# Interface replacements in a minibinder against a DUF2914 protein

The starting design was a 77-residue minibinder that lay with its third strand paired to a strand of the target, a bacterial DUF2914 domain-containing protein. All structures and binding outcomes described here were computed, not measured.

Target sequence: MRHFIKFALLIVTLSLGNSAIAGSVARALFTVGVDNREPVIMITSISADSYDSISFFTELTDLNGHTVTHQWMFNDKVMFEKSFEVGGARWRVWTSKTLIPSWTGTWTVNVLDDDRTTLESKSFEYN

Starting binder sequence: MKIEVSQEREGDEDYAAIVISSRDKGGDYERAEEILIKIESEDEVRAVAEEVYDAARRKYNVRIYERDRTFYLDVDD

Predicted structure:
Amino acid sequence: MRHFIKFALLIVTLSLGNSAIAGSVARALFTVGVDNREPVIMITSISADSYDSISFFTELTDLNGHTVTHQWMFNDKVMFEKSFEVGGARWRVWTSKTLIPSWTGTWTVNVLDDDRTTLESKSFEYN
Amino acid sequence: MKIEVSQEREGDEDYAAIVISSRDKGGDYERAEEILIKIESEDEVRAVAEEVYDAARRKYNVRIYERDRTFYLDVDD
């Protein structure tokens, strides 16, 4: 009887250890620059008079083996897309895009999994 | 490091889109940067790609090829 209790507890722990690890986006933010593989400062807007590009930084956790996409959107149009094959359990990816002054408004970057499911979505204002 | 040069049209304006991407070997880090350069016509995309090639090959081994109106540069950095 005590062996069955210990065996049942071991089965429960093995079952928990056999659970699939769900991947996620640990960080997602806009920044004016990336230094030493880390974003310098998080921003939510930039002025077209001062800047002509912006960067989007993500840290991916447990998405190794997935193809992850940064999809830059403006006015419901895909303006730039870049896909990355994630090579490890912790993976940092950033993209940047030149912005034309006529593109003032809300920009959105969608972080897509390999099945095109949206893992994360962030926006910034280009003024 | 990989560089792609292609045309991007916005309204009546043409741009050469330069996409520079790299993956840190043995690391956990990747990047891709898109740079737009205003051009007068799509014919200038080749000229832009050749300028990027000439600049890169001063320092690195570079291969250039064209497929489907996109110029690809494989840079051994």

Binder residues Asp28, Glu30, Ala32 and Glu34 made backbone hydrogen bonds along target Arg92, Trp94, Ser96 and Thr98. At one end of this pairing, binder Asp24 and Asp28 met target arginines; at the other, Leu36 rested against target Ile100 and Trp103. Each mutant was built on and compared with the reference, the best design so far.

## Glu4Tyr+Asp28Gln+Glu30Phe

Glu4Tyr+Asp28Gln+Glu30Phe ranked lower than the starting design. Binder position 4, in the first strand, lost its salt bridge to target Lys82, and position 28 lost its bridges to target Arg90 and Arg92 along with its backbone pairing. Phe30 stayed paired and lay against target Lys82, Phe84 and Val93, but gave up the hydrogen bond to Trp91. The individual effects could not be separated.

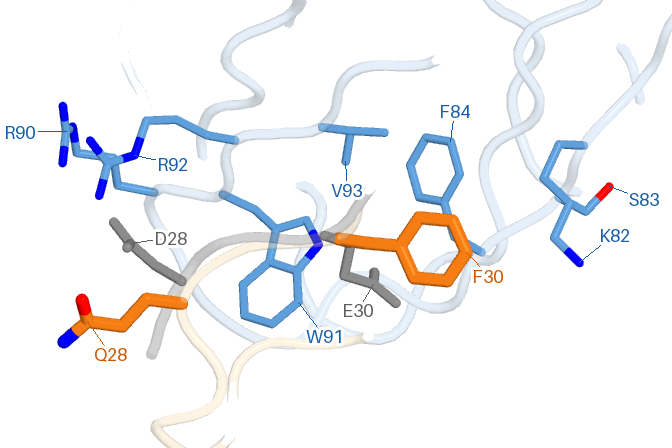
Glu30Phe and Asp28Gln near target Phe84, Trp91 and Arg92, with old side chains gray, new ones orange and target residues blue. Here and below, any dashes link polar atoms that lie close in one sampled model; the description keeps to bonds found in a majority of the models.

## Leu36Ser

Leu36Ser left predicted binding essentially unchanged and was not kept. The serine preserved the backbone hydrogen bond to target Thr98, still touched Ile100 and Trp103, and added a hydrogen bond to Lys97. A large hydrophobic side chain seemed unnecessary here.

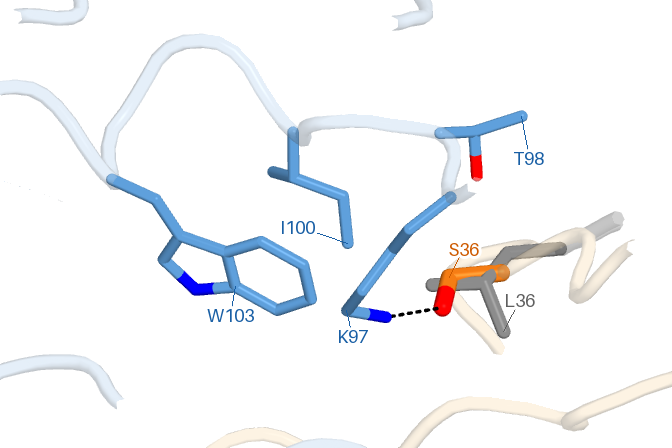
Leu36Ser beside target Lys97, Thr98, Ile100 and Trp103.

## Leu36Arg

The calculation disfavored Leu36Arg. Arginine brought a positive charge close to target Lys97, and the backbone hydrogen bond to target Thr98 disappeared. Either could have contributed.

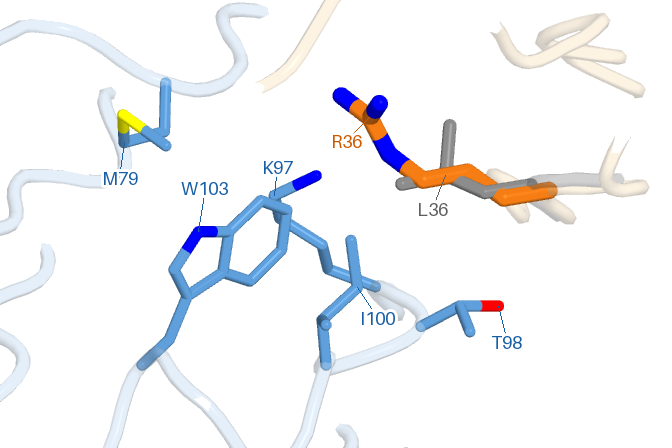
Leu36Arg with target Lys97, Thr98 and Trp103.

## Leu36Glu

Predicted binding was reduced by Leu36Glu. Glutamate formed a salt bridge with target Lys97, but lost the backbone bond to Thr98 and the packing against Thr98 and Ile100. Complementary charge apparently did not make up for the poorer fit.

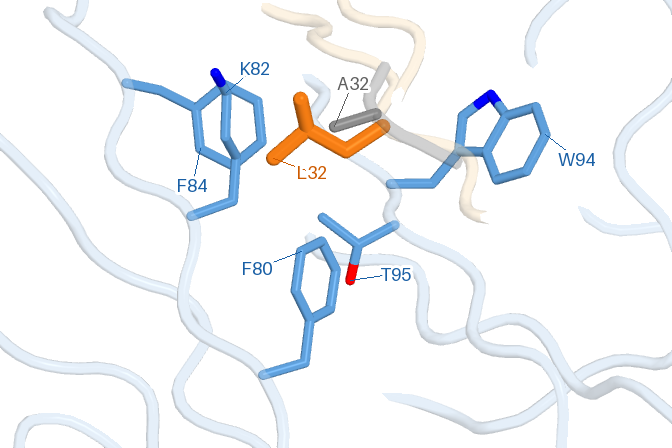
Leu36Glu with target Lys97, Thr98 and Ile100.

## Leu36Tyr

Leu36Tyr ranked below the reference. Tyrosine retained leucine's contacts and hydrogen-bonded to target Lys97, while binder Glu34 stopped packing against that lysine. The bridge from binder Glu4 to target Lys82 also vanished, but it had done so without penalty in Leu36Ser. The contacts offered no clear explanation.

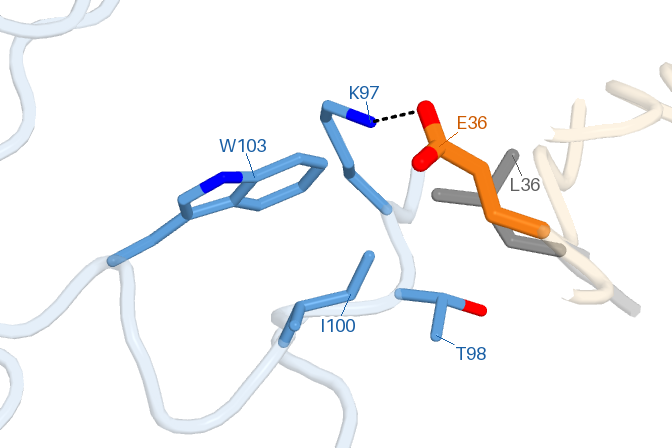
Leu36Tyr among target Lys97, Ile100 and Trp103.

## Arg23Glu

Arg23Glu, in the binder's second strand, was expected to reduce affinity. Arginine had lain against target Trp91 and donated a hydrogen bond to the backbone of target Glu85. Glutamate, shorter and unable to donate that bond, made no lasting contact, which probably accounted for the decline.

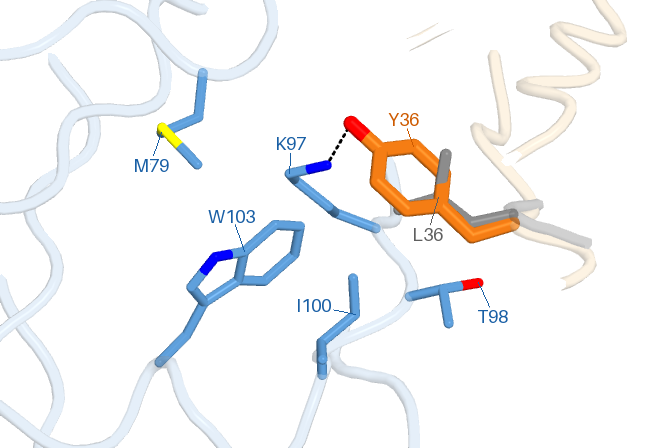
Arg23Glu near target Glu85 and Trp91.

## Asp24Glu+Ala32Leu+Ile35Leu

Asp24Glu+Ala32Leu+Ile35Leu ranked far lower, and the mutant could not be placed reliably on the target. Binder Ala32 had sat in the middle of the paired strand against target Lys82 and Phe84, where leucine may have been too bulky. The other replacements could also have mattered: Asp24 had bridged to target Arg37, although Ile35 had only grazed target Thr98.

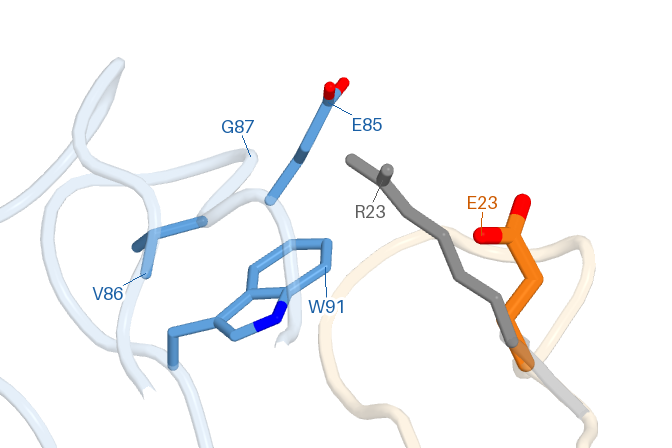
Ala32Leu overlaid on the reference pose, near target Phe80, Lys82 and Phe84.

## Glu8Asp+Asp28Glu+Glu34Pro

Glu8Asp+Asp28Glu+Glu34Pro was strongly disfavored by the calculation, which found no dependable binding arrangement. Binder Glu34 had paired with the backbone of target Ser96 and Thr98. Proline lacks an amide hydrogen and plausibly broke that pairing, but it was not tested alone.

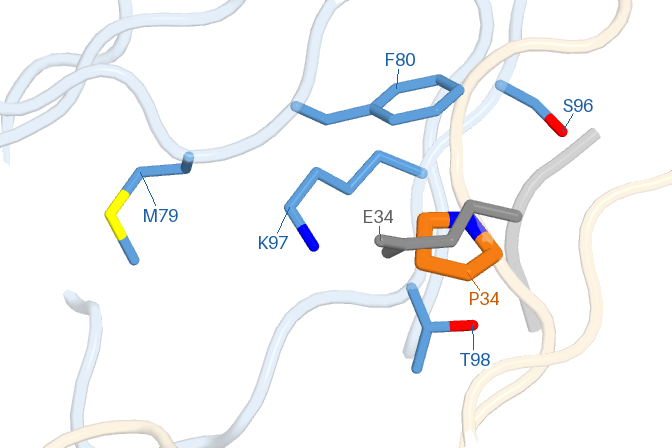
Glu34Pro overlaid on the reference pose, beside target Ser96, Lys97 and Thr98.

## Glu10Leu

With Glu10Leu, in the first strand, predicted binding was reduced. Leucine made nonpolar contact with target Met79 and Trp103 but could not keep glutamate's hydrogen bond to Trp103. That bond may have been worth more than the added packing.

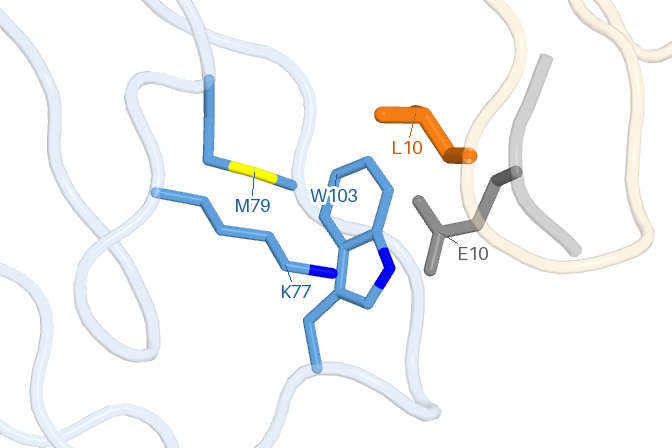
Glu10Leu near target Met79 and Trp103.

## Glu8Arg+Ser21Glu+Tyr29Gly

Glu8Arg+Ser21Glu+Tyr29Gly ranked about level with the reference and was not carried forward. Binder Arg8 hydrogen-bonded to the backbone of target Met79 but approached the like-charged Lys97, while binder Glu21 took over the salt bridge to target Lys82. Removing the ring at position 29 cost contacts with target Val34, Arg37 and Trp94. Gains and losses may have cancelled.

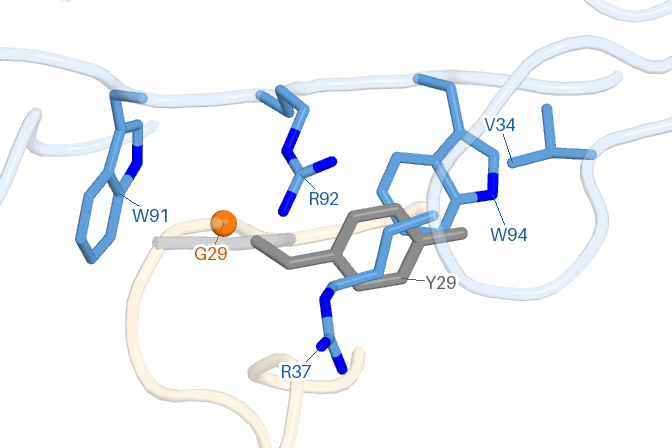
Tyr29Gly with target Val34, Arg37 and Trp94.

## Glu34Asn

Glu34Asn improved predicted binding, and this mutant became the reference. Asparagine preserved the strand pairing and the packing against target Phe80 and Lys97, exchanging the salt bridge to Lys97 for a hydrogen bond. Binder Glu4 lost its bridge to target Lys82. A shorter, neutral side chain may have fitted better, though the contacts did not establish why.

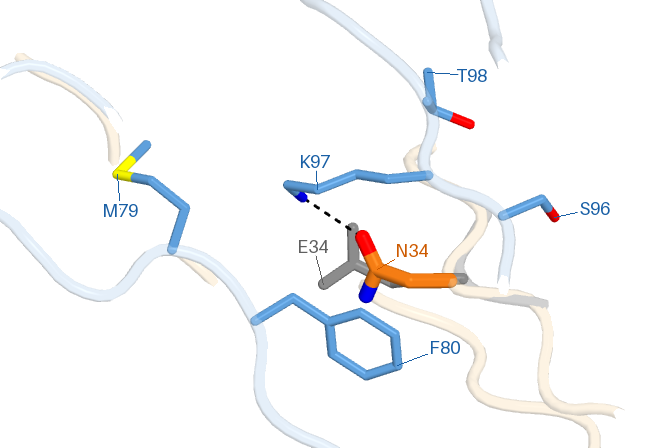
Glu34Asn beside target Phe80, Ser96, Lys97 and Thr98.

## Asp24Thr

Asp24Thr ranked lower than the new reference. At the end of the second strand, threonine still touched target Arg37 but had no charge with which to form aspartate's salt bridge, a likely cost in this setting.

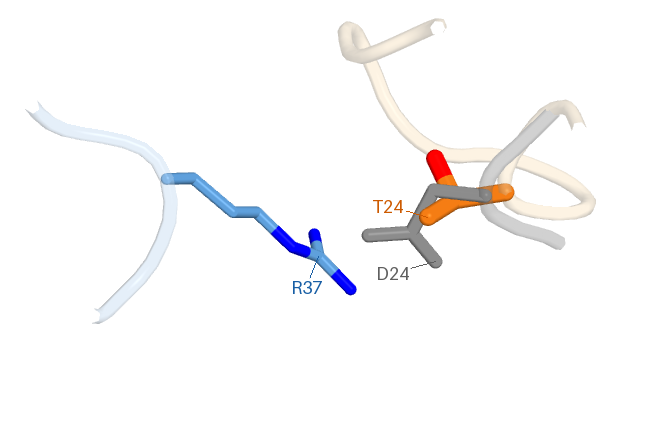
Asp24Thr next to target Arg37.

## Asp24Tyr+Asp28Asn+Tyr29Ser

Predicted binding was about the same with Asp24Tyr+Asp28Asn+Tyr29Ser, so the reference stood. The salt bridges to target Arg37, Arg90 and Arg92 were lost, as was position 29's hydrogen bond to target Trp94, but binder Asn28 kept its backbone pairing. Tyr24 lay against target Arg37 and Trp94, perhaps compensating with its ring.

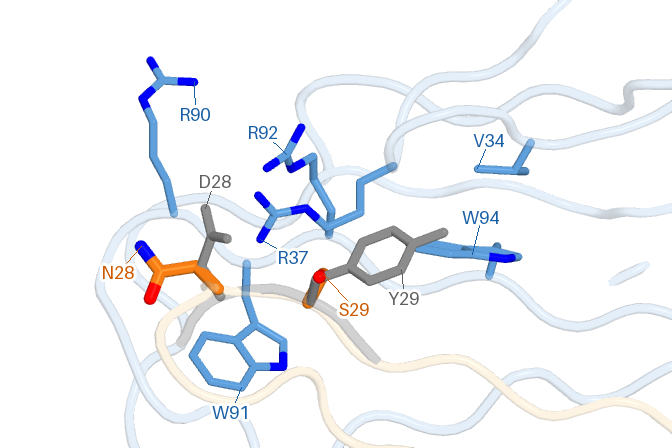
Tyr29Ser and Asp28Asn near target Arg37, Arg90, Arg92 and Trp94.

## Asp28Gly

Asp28Gly was favored by the calculation and joined Glu34Asn in the reference. Glycine retained only the backbone pairing with target Arg92, giving up the salt bridges and the contact with target Trp91. These losses did not explain the gain; possibly glycine's flexibility eased the entry into the third strand.

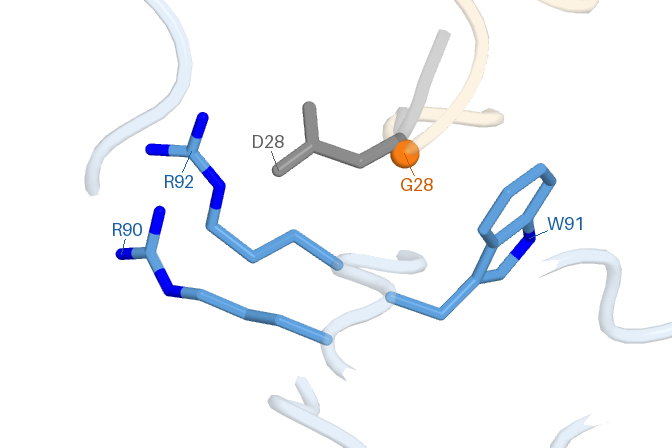
Asp28Gly beside target Arg90, Trp91 and Arg92.

## Ser6Thr+Glu8Tyr+Glu30Ser

Ser6Thr+Glu8Tyr+Glu30Ser was expected to enhance affinity, and all three replacements entered the reference. Binder Tyr8 settled against target Trp103, which glutamate had only brushed, while position 6 remained without stable contact. Ser30 kept the strand pairing, the contact with target Phe84 and the hydrogen bond to target Trp91.

Nearby, binder Gly27 gained a backbone hydrogen bond to target Arg92, whereas Asp24 lost its salt bridge and Tyr29 its hydrogen bond. No single replacement could be credited.

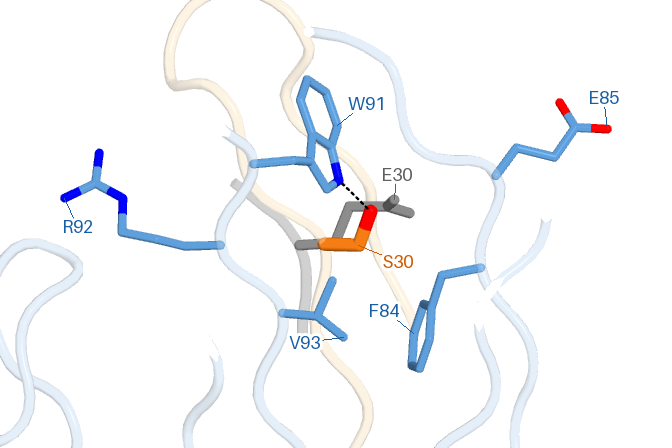
Glu30Ser with target Phe84, Trp91 and Arg92.

## Arg23Val

Arg23Val made little difference to predicted binding and was not kept. Valine lost the hydrogen bond to target Glu85 but stayed against target Trp91. Considered alongside Arg23Glu, which lost both in an earlier reference, this suggested that the packing mattered more.

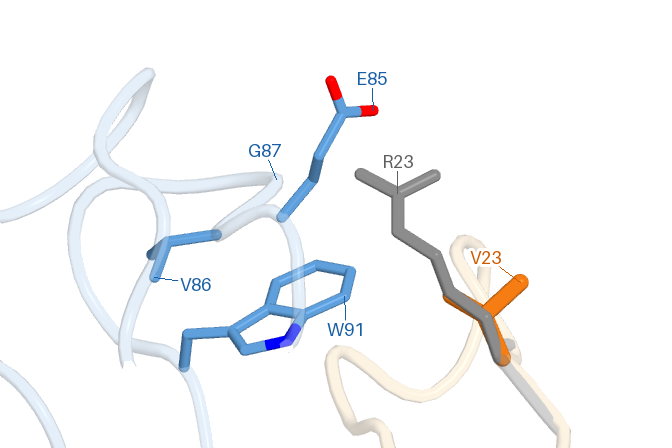
Arg23Val near target Glu85 and Trp91.

## Ser6Thr+Glu8Tyr+Asp28Gly+Glu30Ser+Glu34Asn

The best design overall carried these five replacements. It ranked far higher than the start, and its interface was predicted with confidence.

Final binder sequence: MKIEVTQYREGDEDYAAIVISSRDKGGGYSRAENILIKIESEDEVRAVAEEVYDAARRKYNVRIYERDRTFYLDVDD

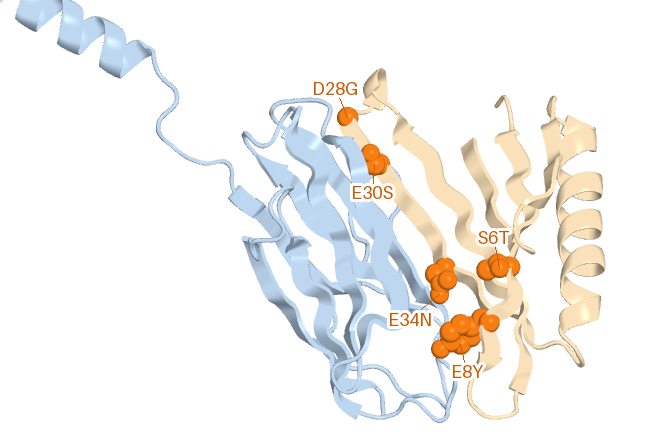
The final complex, with the target pale blue, the binder pale orange and side chains that differ from the start as orange spheres.

The predictions favored a binder strand whose positions 28, 30, 32 and 34 paired with the target backbone from Arg92 to Thr98. Compact residues suited it: glycine at 28, serine at 30, alanine at 32 and asparagine at 34. The starting salt bridges at 28 and 34 were dispensable.

Around target Ile100 and Trp103, the favored binder had leucine at 36 (serine was tolerated), a hydrogen-bonding glutamate at 10 and, as part of a combined change, tyrosine at 8. At the other end, the predictions favored arginine or valine at 23 against target Trp91, while binder Tyr29 covered target Arg37 and Trp94 but was replaceable in combinations.

The calculations argued against arginine, glutamate or tyrosine at binder position 36, glutamate at 23, leucine at 10 and threonine at 24. The largest predicted losses came with mutants containing leucine at 32 or proline at 34, suggesting, without isolating the cause, that crowding or interrupting the paired strand is best avoided.